Target, an Enterococcus Nudix hydrolase domain-containing protein: MLNKKRVAGTVILTLHDGTKKFLLHKEGDNVKLLTVELSEEQTGLASALQLLKERVHLDVTTIELVELTSGYENNQKVPLFVFEMVEDEWSNQLPSEFHWGNTSSFQHTIQQFKIEGLPYF

Starting nanobody binder, numbered sequentially along its chain: QVQLQESGGGLVQSGGSLRLSCAASRNGFRINRWGWYRQAPGNQRELVASISFLGITEYVDSVKGRFTISRDIAENTVYLQMNSLNPEDTAVYYCKGGRWSFDGPLAYWGKGTQVTVSS

This is the structural model for those sequences.
């Protein structure tokens, strides 16, 4: 089986009352970070944004990138793009495989991803 | 341009504690990730601790369990609590702040604050 490079993504949603929610992917009984195969013709950032627009149905024109880090999925190092946005009409209409998780659910998911810090820029 | 200013350094006896602070100027430019670095004379500057926007922390092995990094997003400020200090911790400590943009990462350094641990 070919090992294809993947990127991961999530979105921190700020509700109008200030509450934070986190974009998660329900895969069977498991909740995980969203992932997409890296295209030979796109950057990791472009692939992550395309995933959010086309599969998650978010309005990416209002999104900001707030973190690029990495973690591990199936013993492979995977870049993680973290975005933030404020809730809008699209954020309330996610396809059934995605949902907005609370902080506890997100922390659990992130711990399983084994995030590595970025020590420097 | 963002300006970073450290404070809290000084002279302390071995086994003692210090708390460093670093604040960014308030110009509407939020720092999304922070790091503390240190440099002893004759050595390269080394990462001590970092904290991501998500709150995920990393530490160099020599300070794990003794140092704690934290931040206040609203005040655009990072802290380093340093406990059980020993003479090998003597160095100038620098804060580094960064953020991502679609055009790439941006990073800023403070001027440094001296920490001296006497035996």

All structures and binding effects here come from computation, not experiment.

## Mutant 1

With Ser101 to Gly and Leu106 to Ala installed in CDR3, the binder is predicted to perform about as before. Ser101 only grazes target Leu65, Gly101 only grazes target Phe121, and position 106 has no steady contact either way. The pose shifts, trading some contacts for others, and the starting design stays.

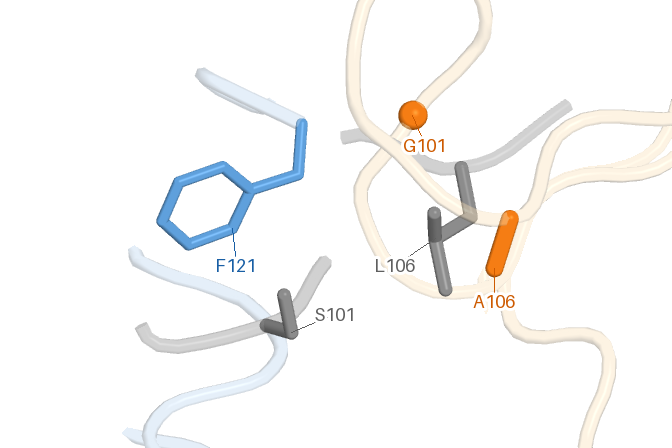
Ser101 to Gly and Leu106 to Ala near target Phe121, with the old binder laid onto the new pose (old side chains gray, new orange, target residues blue). Dashes in these pictures mark polar contacts in a single prediction; some don't hold up in repeat predictions, and the text doesn't count them.

## Mutant 2

Predicted affinity falls for the mutant combining Ser52 to Thr and Phe53 to Met in CDR2 with Arg99 to Tyr in CDR3. Originally, Ser52 and the Phe53 backbone hydrogen-bond to target Glu67, while Phe53 packs against target Ile12, Val66 and Glu67. Arg99 has no steady partner. The mutant cannot be placed reliably, so disruption of the CDR2 contacts is only a plausible cause. It is dropped.

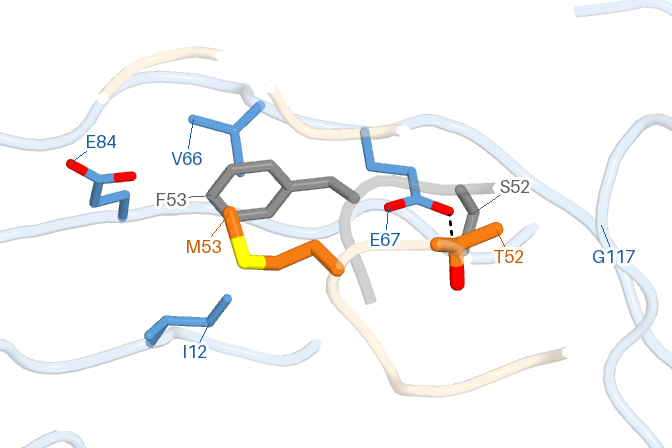
Phe53 to Met and Ser52 to Thr, with target Ile12, Val66, Glu67 and Glu84.

## Mutant 3

Applied together in CDR2, Phe53 to Tyr and Ile56 to Phe are predicted to benefit binding. Tyr53 keeps the old contacts and adds packing and a hydrogen bond to target Glu84, as its new hydroxyl allows. Phe56 spans target Ile110 and Ile115, where isoleucine reached only Ile115. Binder Arg30 also gains a salt bridge to target Glu64. Either replacement may contribute, and both carry forward.

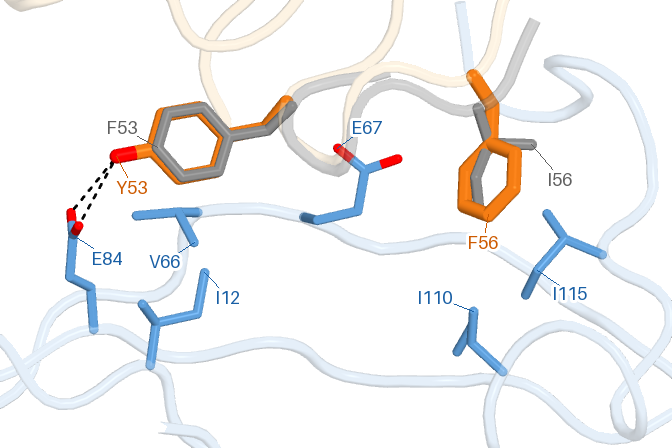
Phe53 to Tyr and Ile56 to Phe, with target Glu67, Glu84, Ile110 and Ile115.

## Mutant 4

Once Phe56 to Ala, Gly97 to His and Phe102 to Leu are made, the binder is expected to grip far more loosely than the best design so far. Phe56 had covered target Ile110 and Ile115, Phe102 in CDR3 had rested on target Leu45 and Leu65, and Gly97 had brushed target Phe121. No dependable pose emerges, but removing two rings probably costs hydrophobic packing. None is kept.

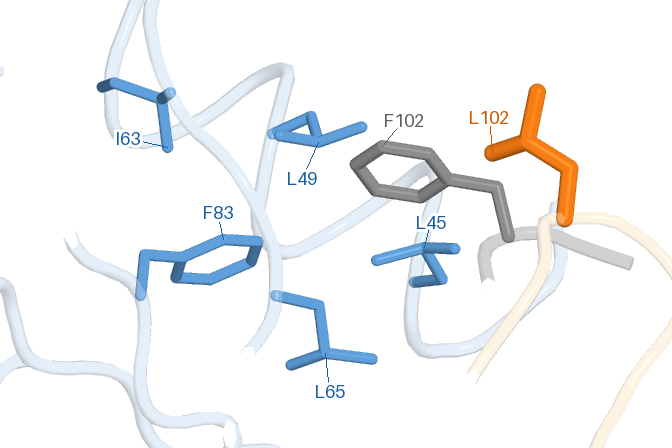
Phe102 to Leu, with target Leu45, Leu49 and Leu65.

## Mutant 5

With Gly35 to Asp in CDR1 and Glu58 to Pro in CDR2, the model predicts a roughly equivalent binder. Position 35 loses a faint touch on target Phe121, and proline packs against target Leu118 as glutamate did, suggesting that this contact needs no charge. Binder Trp100 loses its packing on target Glu67. The best design so far stands.

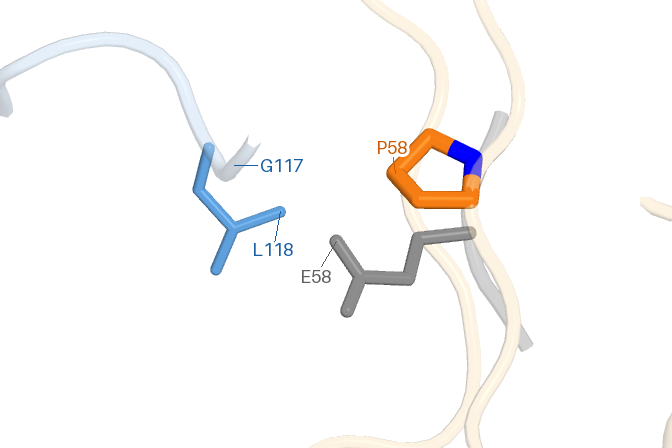
Glu58 to Pro, with target Gly117 and Leu118.

## Mutant 6

The mutant carrying Asn32 to Gly and Arg33 to His in CDR1, plus Ser52 to Asn, has lower predicted affinity. Gly32 gives up packing on target Val66, and binder Tyr53 loses its packing on target Glu84. However, His33 keeps arginine's contact with target Phe121 and adds a hydrogen bond to target Glu67, which Asn52 packs against where serine only grazed it. These mixed changes do not clearly explain the decline, and the mutant is set aside.

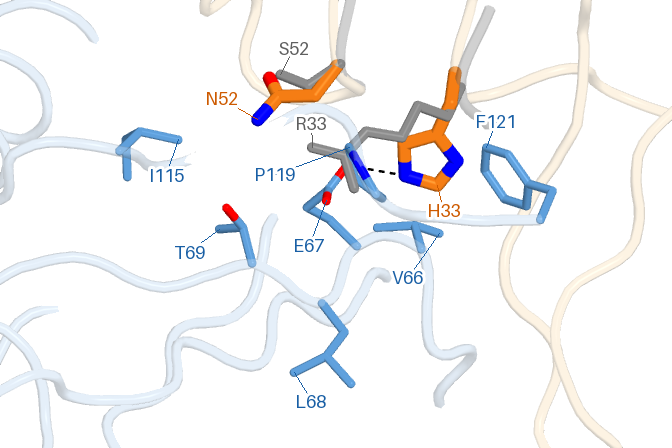
Arg33 to His and Ser52 to Asn, with target Glu67 and Phe121.

## Mutant 7

Ser52 to Asn, now paired with Gly98 to Ile and Trp100 to Phe in CDR3, is predicted to help binding. Asn52 packs against target Glu67 and Leu118, and Ile98 turns a glancing touch on target Phe121 into real packing. Phe100 keeps tryptophan's contacts with target Leu65 and Glu67, exchanging Leu68 and Tyr120 for Val66 and Phe121. The added packing may outweigh a lost salt bridge between binder Arg99 and target Glu64. All three are kept.

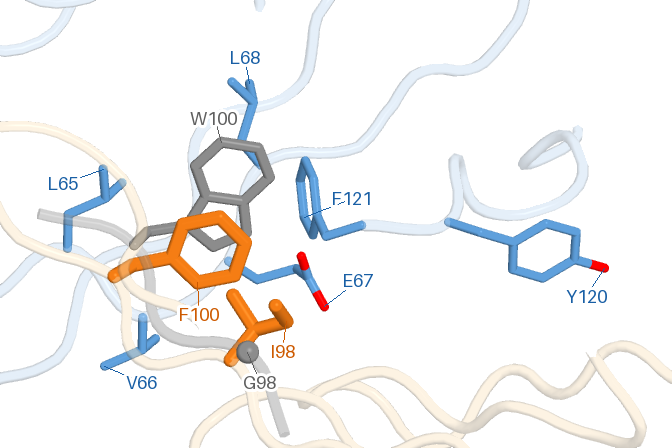
Trp100 to Phe and Gly98 to Ile, with target Leu65 through Leu68, Tyr120 and Phe121.

## Mutant 8

After Asn32 to Gly, Arg33 to Thr and Trp34 to Met in CDR1, the modelled grip tightens. Arg33 had formed a salt bridge with target Glu67 and hydrogen bonds to the backbone of target Leu68 and Pro119. Thr33 instead hydrogen-bonds to Glu67 through both backbone and side chain, still packing on target Phe121. Gly32 loosens the contact with target Val66, and Met34 just brushes Phe121.

A short polar residue may fit the target strand more closely, although no replacement is isolated. All three carry forward. Gly32 and Asn52 also appeared in mutant 6, so a losing combination need not condemn each member.

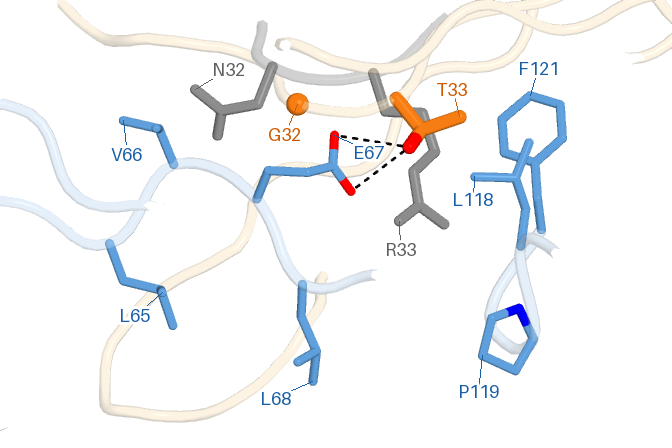
Arg33 to Thr and Asn32 to Gly, with target Val66, Glu67 and Phe121.

## Mutant 9

With Lys96 to Arg, Ile98 to Phe and Phe100 to Tyr installed in CDR3, the binder is predicted to be inferior. Lys96 packs on target Phe121 and hydrogen-bonds to its backbone, whereas Arg96 makes no steady contact. Phe98 adds target Pro119, while Tyr100 swaps target Tyr120 for Pro119 and hydrogen-bonds to target Glu67. Losing the lysine's hold may outweigh these gains. The mutant is dropped.

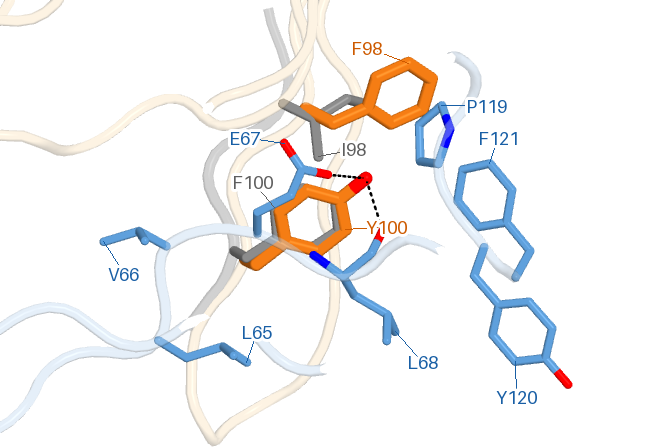
Phe100 to Tyr and Ile98 to Phe, with target Glu67 and Pro119 through Phe121.

## Mutant 10

Predicted affinity rises with Arg30 to Lys in CDR1 and Ser101 to Thr in CDR3. Lysine preserves arginine's packing on target Val66 and its salt bridge to target Glu84, and threonine grazes target Leu65 as serine did. The contacts do not explain the gain, but this becomes the best design so far.

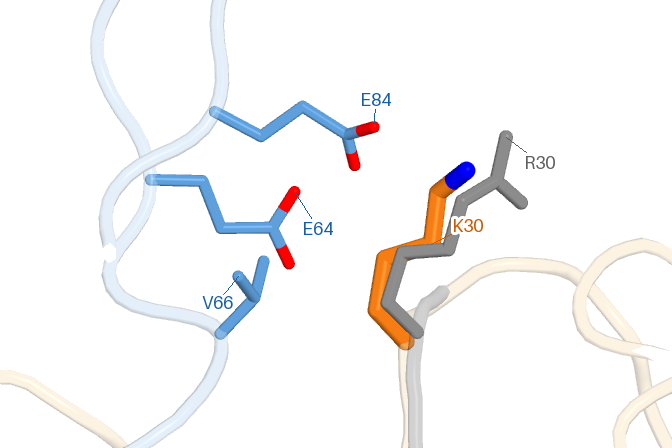
Arg30 to Lys, with target Glu64, Val66 and Glu84.

## Mutant 11

Together, Gly32 to Asp, Phe100 to Leu and Phe102 to Val are predicted to be strongly detrimental. Phe100 had lain along target Leu65 through Leu68 and against Tyr120, and Phe102 had packed on target Leu45, Leu49 and Leu65. With no trustworthy new pose, the causes are conjecture: smaller side chains may underfill these surfaces, and Asp32 may repel target Glu67, which glycine brushed. None is retained.

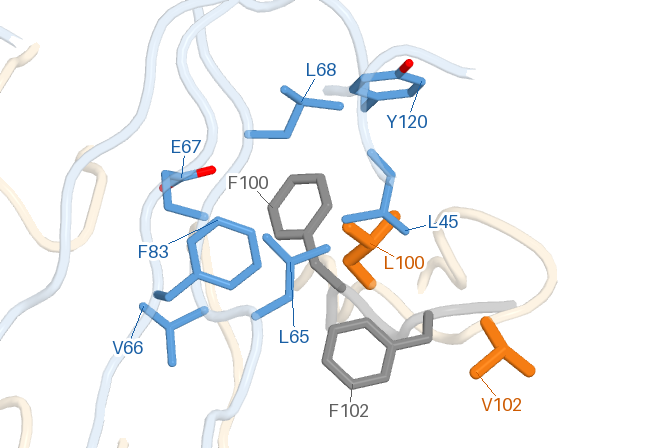
Phe100 to Leu and Phe102 to Val, laid onto the earlier pose, with target Leu45, Leu65 through Leu68 and Tyr120.

## Mutant 12

Once Lys96 to Arg and Phe100 to Leu are made, the binder is expected to hold the target more loosely. Arg96 retains the hydrogen bond to the backbone of target Phe121 but loses the packing. Leu100 gives up target Val66 and Tyr120 while gaining Phe121. Binder Thr33 and framework Tyr37 both release Phe121, so a weaker hold on that residue may contribute. Both replacements are discarded.

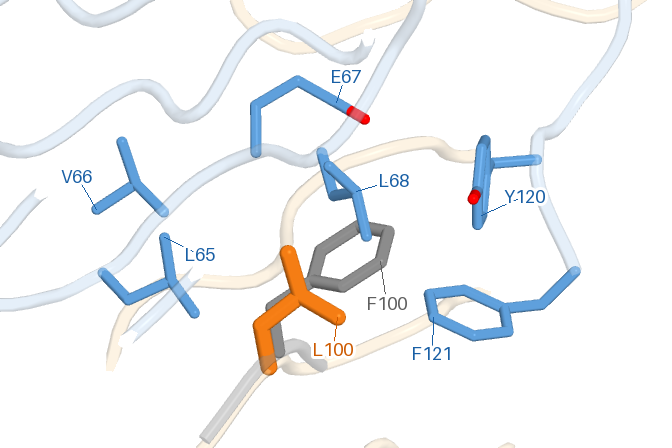
Phe100 to Leu, with target Leu65 through Leu68, Tyr120 and Phe121.

## Mutant 13

With Phe56 to Tyr and Glu58 to Val installed, predicted binding is about equivalent. Tyr56 still spans target Ile110 and Ile115, suggesting that either ring serves, and Val58 keeps target Leu118 while adding Gly117. Binder Thr33 and Tyr37 release target Phe121 here too, so that loss does not always bring a decline. The best design so far is unchanged.

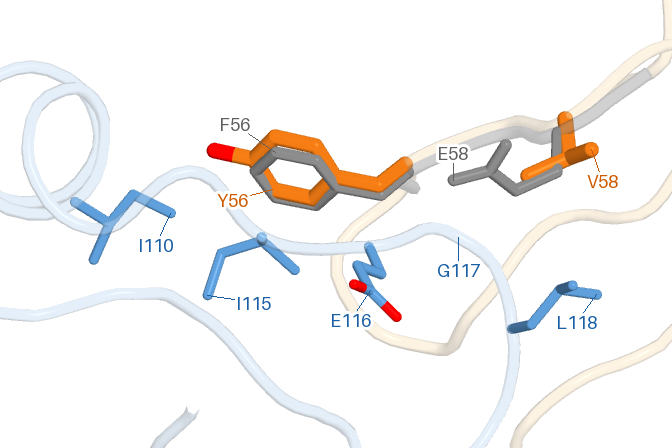
Phe56 to Tyr and Glu58 to Val, with target Ile110, Ile115, Gly117 and Leu118.

## Mutant 14

Computed affinity drops for Ser50 to Arg and Phe56 to Leu in CDR2, combined with Ile98 to Thr. Arg50 keeps target Leu118 but loses Phe121, and Leu56 keeps target Ile115 but loses Ile110. The smaller, polar Thr98 abandons isoleucine's packing on target Tyr120 and Phe121. Each sheds hydrophobic contact, a likely shared cause, and none carries forward.

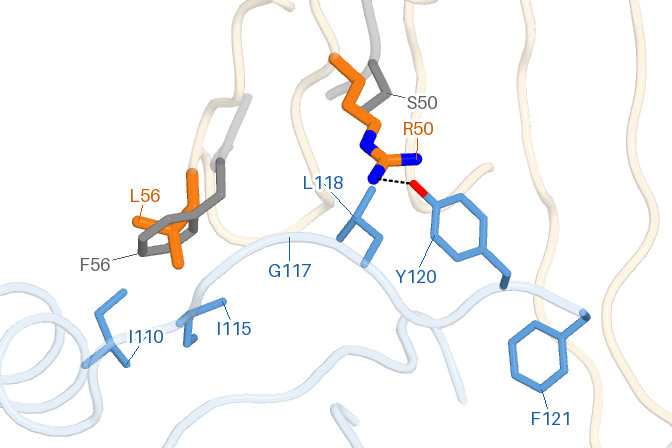
Phe56 to Leu and Ser50 to Arg, with target Ile110, Ile115, Leu118 and Phe121.

## Mutant 15

Applied together, Gly35 to Asn, Leu54 to Phe and Ile98 to Val are predicted to harm binding greatly. Asn35 brushes target Pro119 instead of Phe121, and Val98 loses target Tyr120. Phe54 in CDR2 actually adds target Ile12 and Ile115 to leucine's partners, Val82 and Phe106. The larger ring may crowd this site, but the contacts leave the size of the loss unexplained. The mutant is rejected.

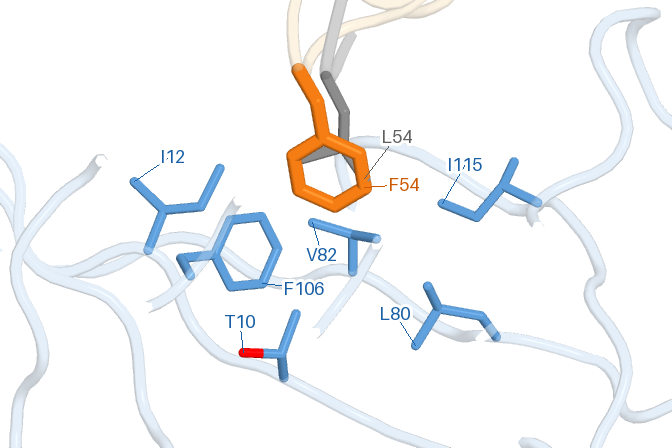
Leu54 to Phe, with target Ile12, Val82, Phe106 and Ile115.

## Mutant 16

After Lys30 to Arg, Phe56 to Leu and Phe100 to Arg, the modelled grip weakens. Arg30 matches lysine's contacts, while Leu56 again misses target Ile110. Arg100 still follows target Leu65 through Leu68 and gains a salt bridge to Glu67, but loses target Tyr120. The new charge pair apparently fails to offset the combined changes, and none is kept.

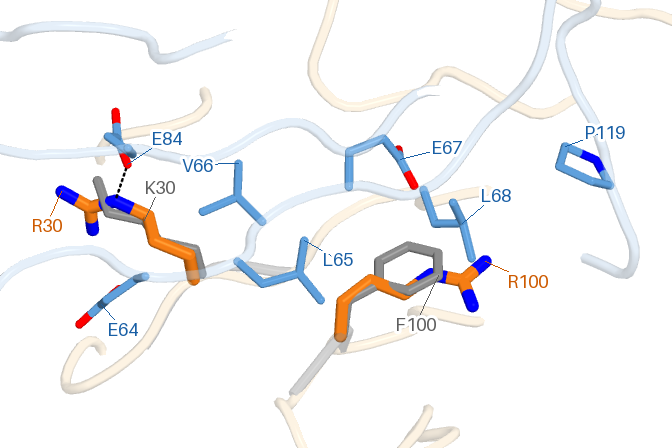
Phe100 to Arg and Lys30 to Arg, with target Leu65 through Leu68 and Glu84.

## What this target wants

Mutant 10 is the overall best, with a confidently modelled interface and far better predicted binding than the starting nanobody.

Final sequence: QVQLQESGGGLVQSGGSLRLSCAASRNGFKIGTMGWYRQAPGNQRELVASINYLGFTEYVDSVKGRFTISRDIAENTVYLQMNSLNPEDTAVYYCKGIRFTFDGPLAYWGKGTQVTVSS

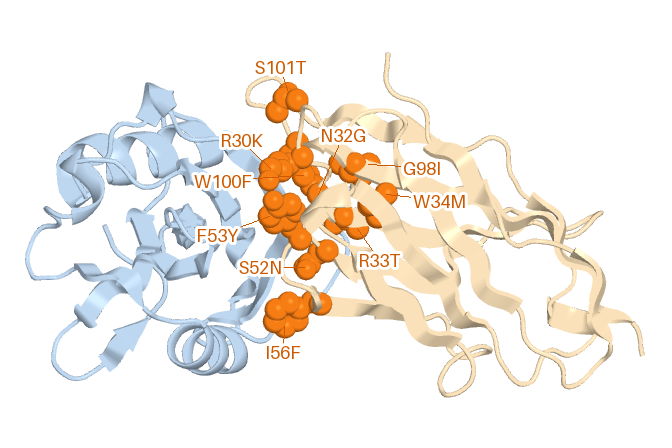
The final complex, target pale blue and binder pale orange, with side chains that differ from the start as orange spheres.

The predictions favor broad hydrophobic coverage, though every replacement was tested alongside others. On the binder, that means Phe100 along the target's Leu65 to Leu68 strand, Phe102 against target Leu45, Leu49 and Leu65, and phenylalanine or tyrosine at 56 across target Ile110 and Ile115. Binder Leu54 suits target Val82 and Phe106, while binder Ile98 covers target Tyr120 and Phe121.

The favored polar contacts accompany this packing. Binder Thr33 and the Tyr53 backbone hydrogen-bond to target Glu67, with binder Asn52 alongside. Binder Tyr53 and Lys30 engage target Glu84, and binder Lys96 and Tyr37 hold the backbone of target Phe121. Binder position 58 appears tolerant.

The predictions disfavor combinations that replace the binder's rings at 53, 56, 100 or 102 with non-aromatic side chains, shrink Ile98, enlarge Leu54 or put arginine at 50 or 96. An extra hydrogen bond or salt bridge does not reliably make up for lost packing.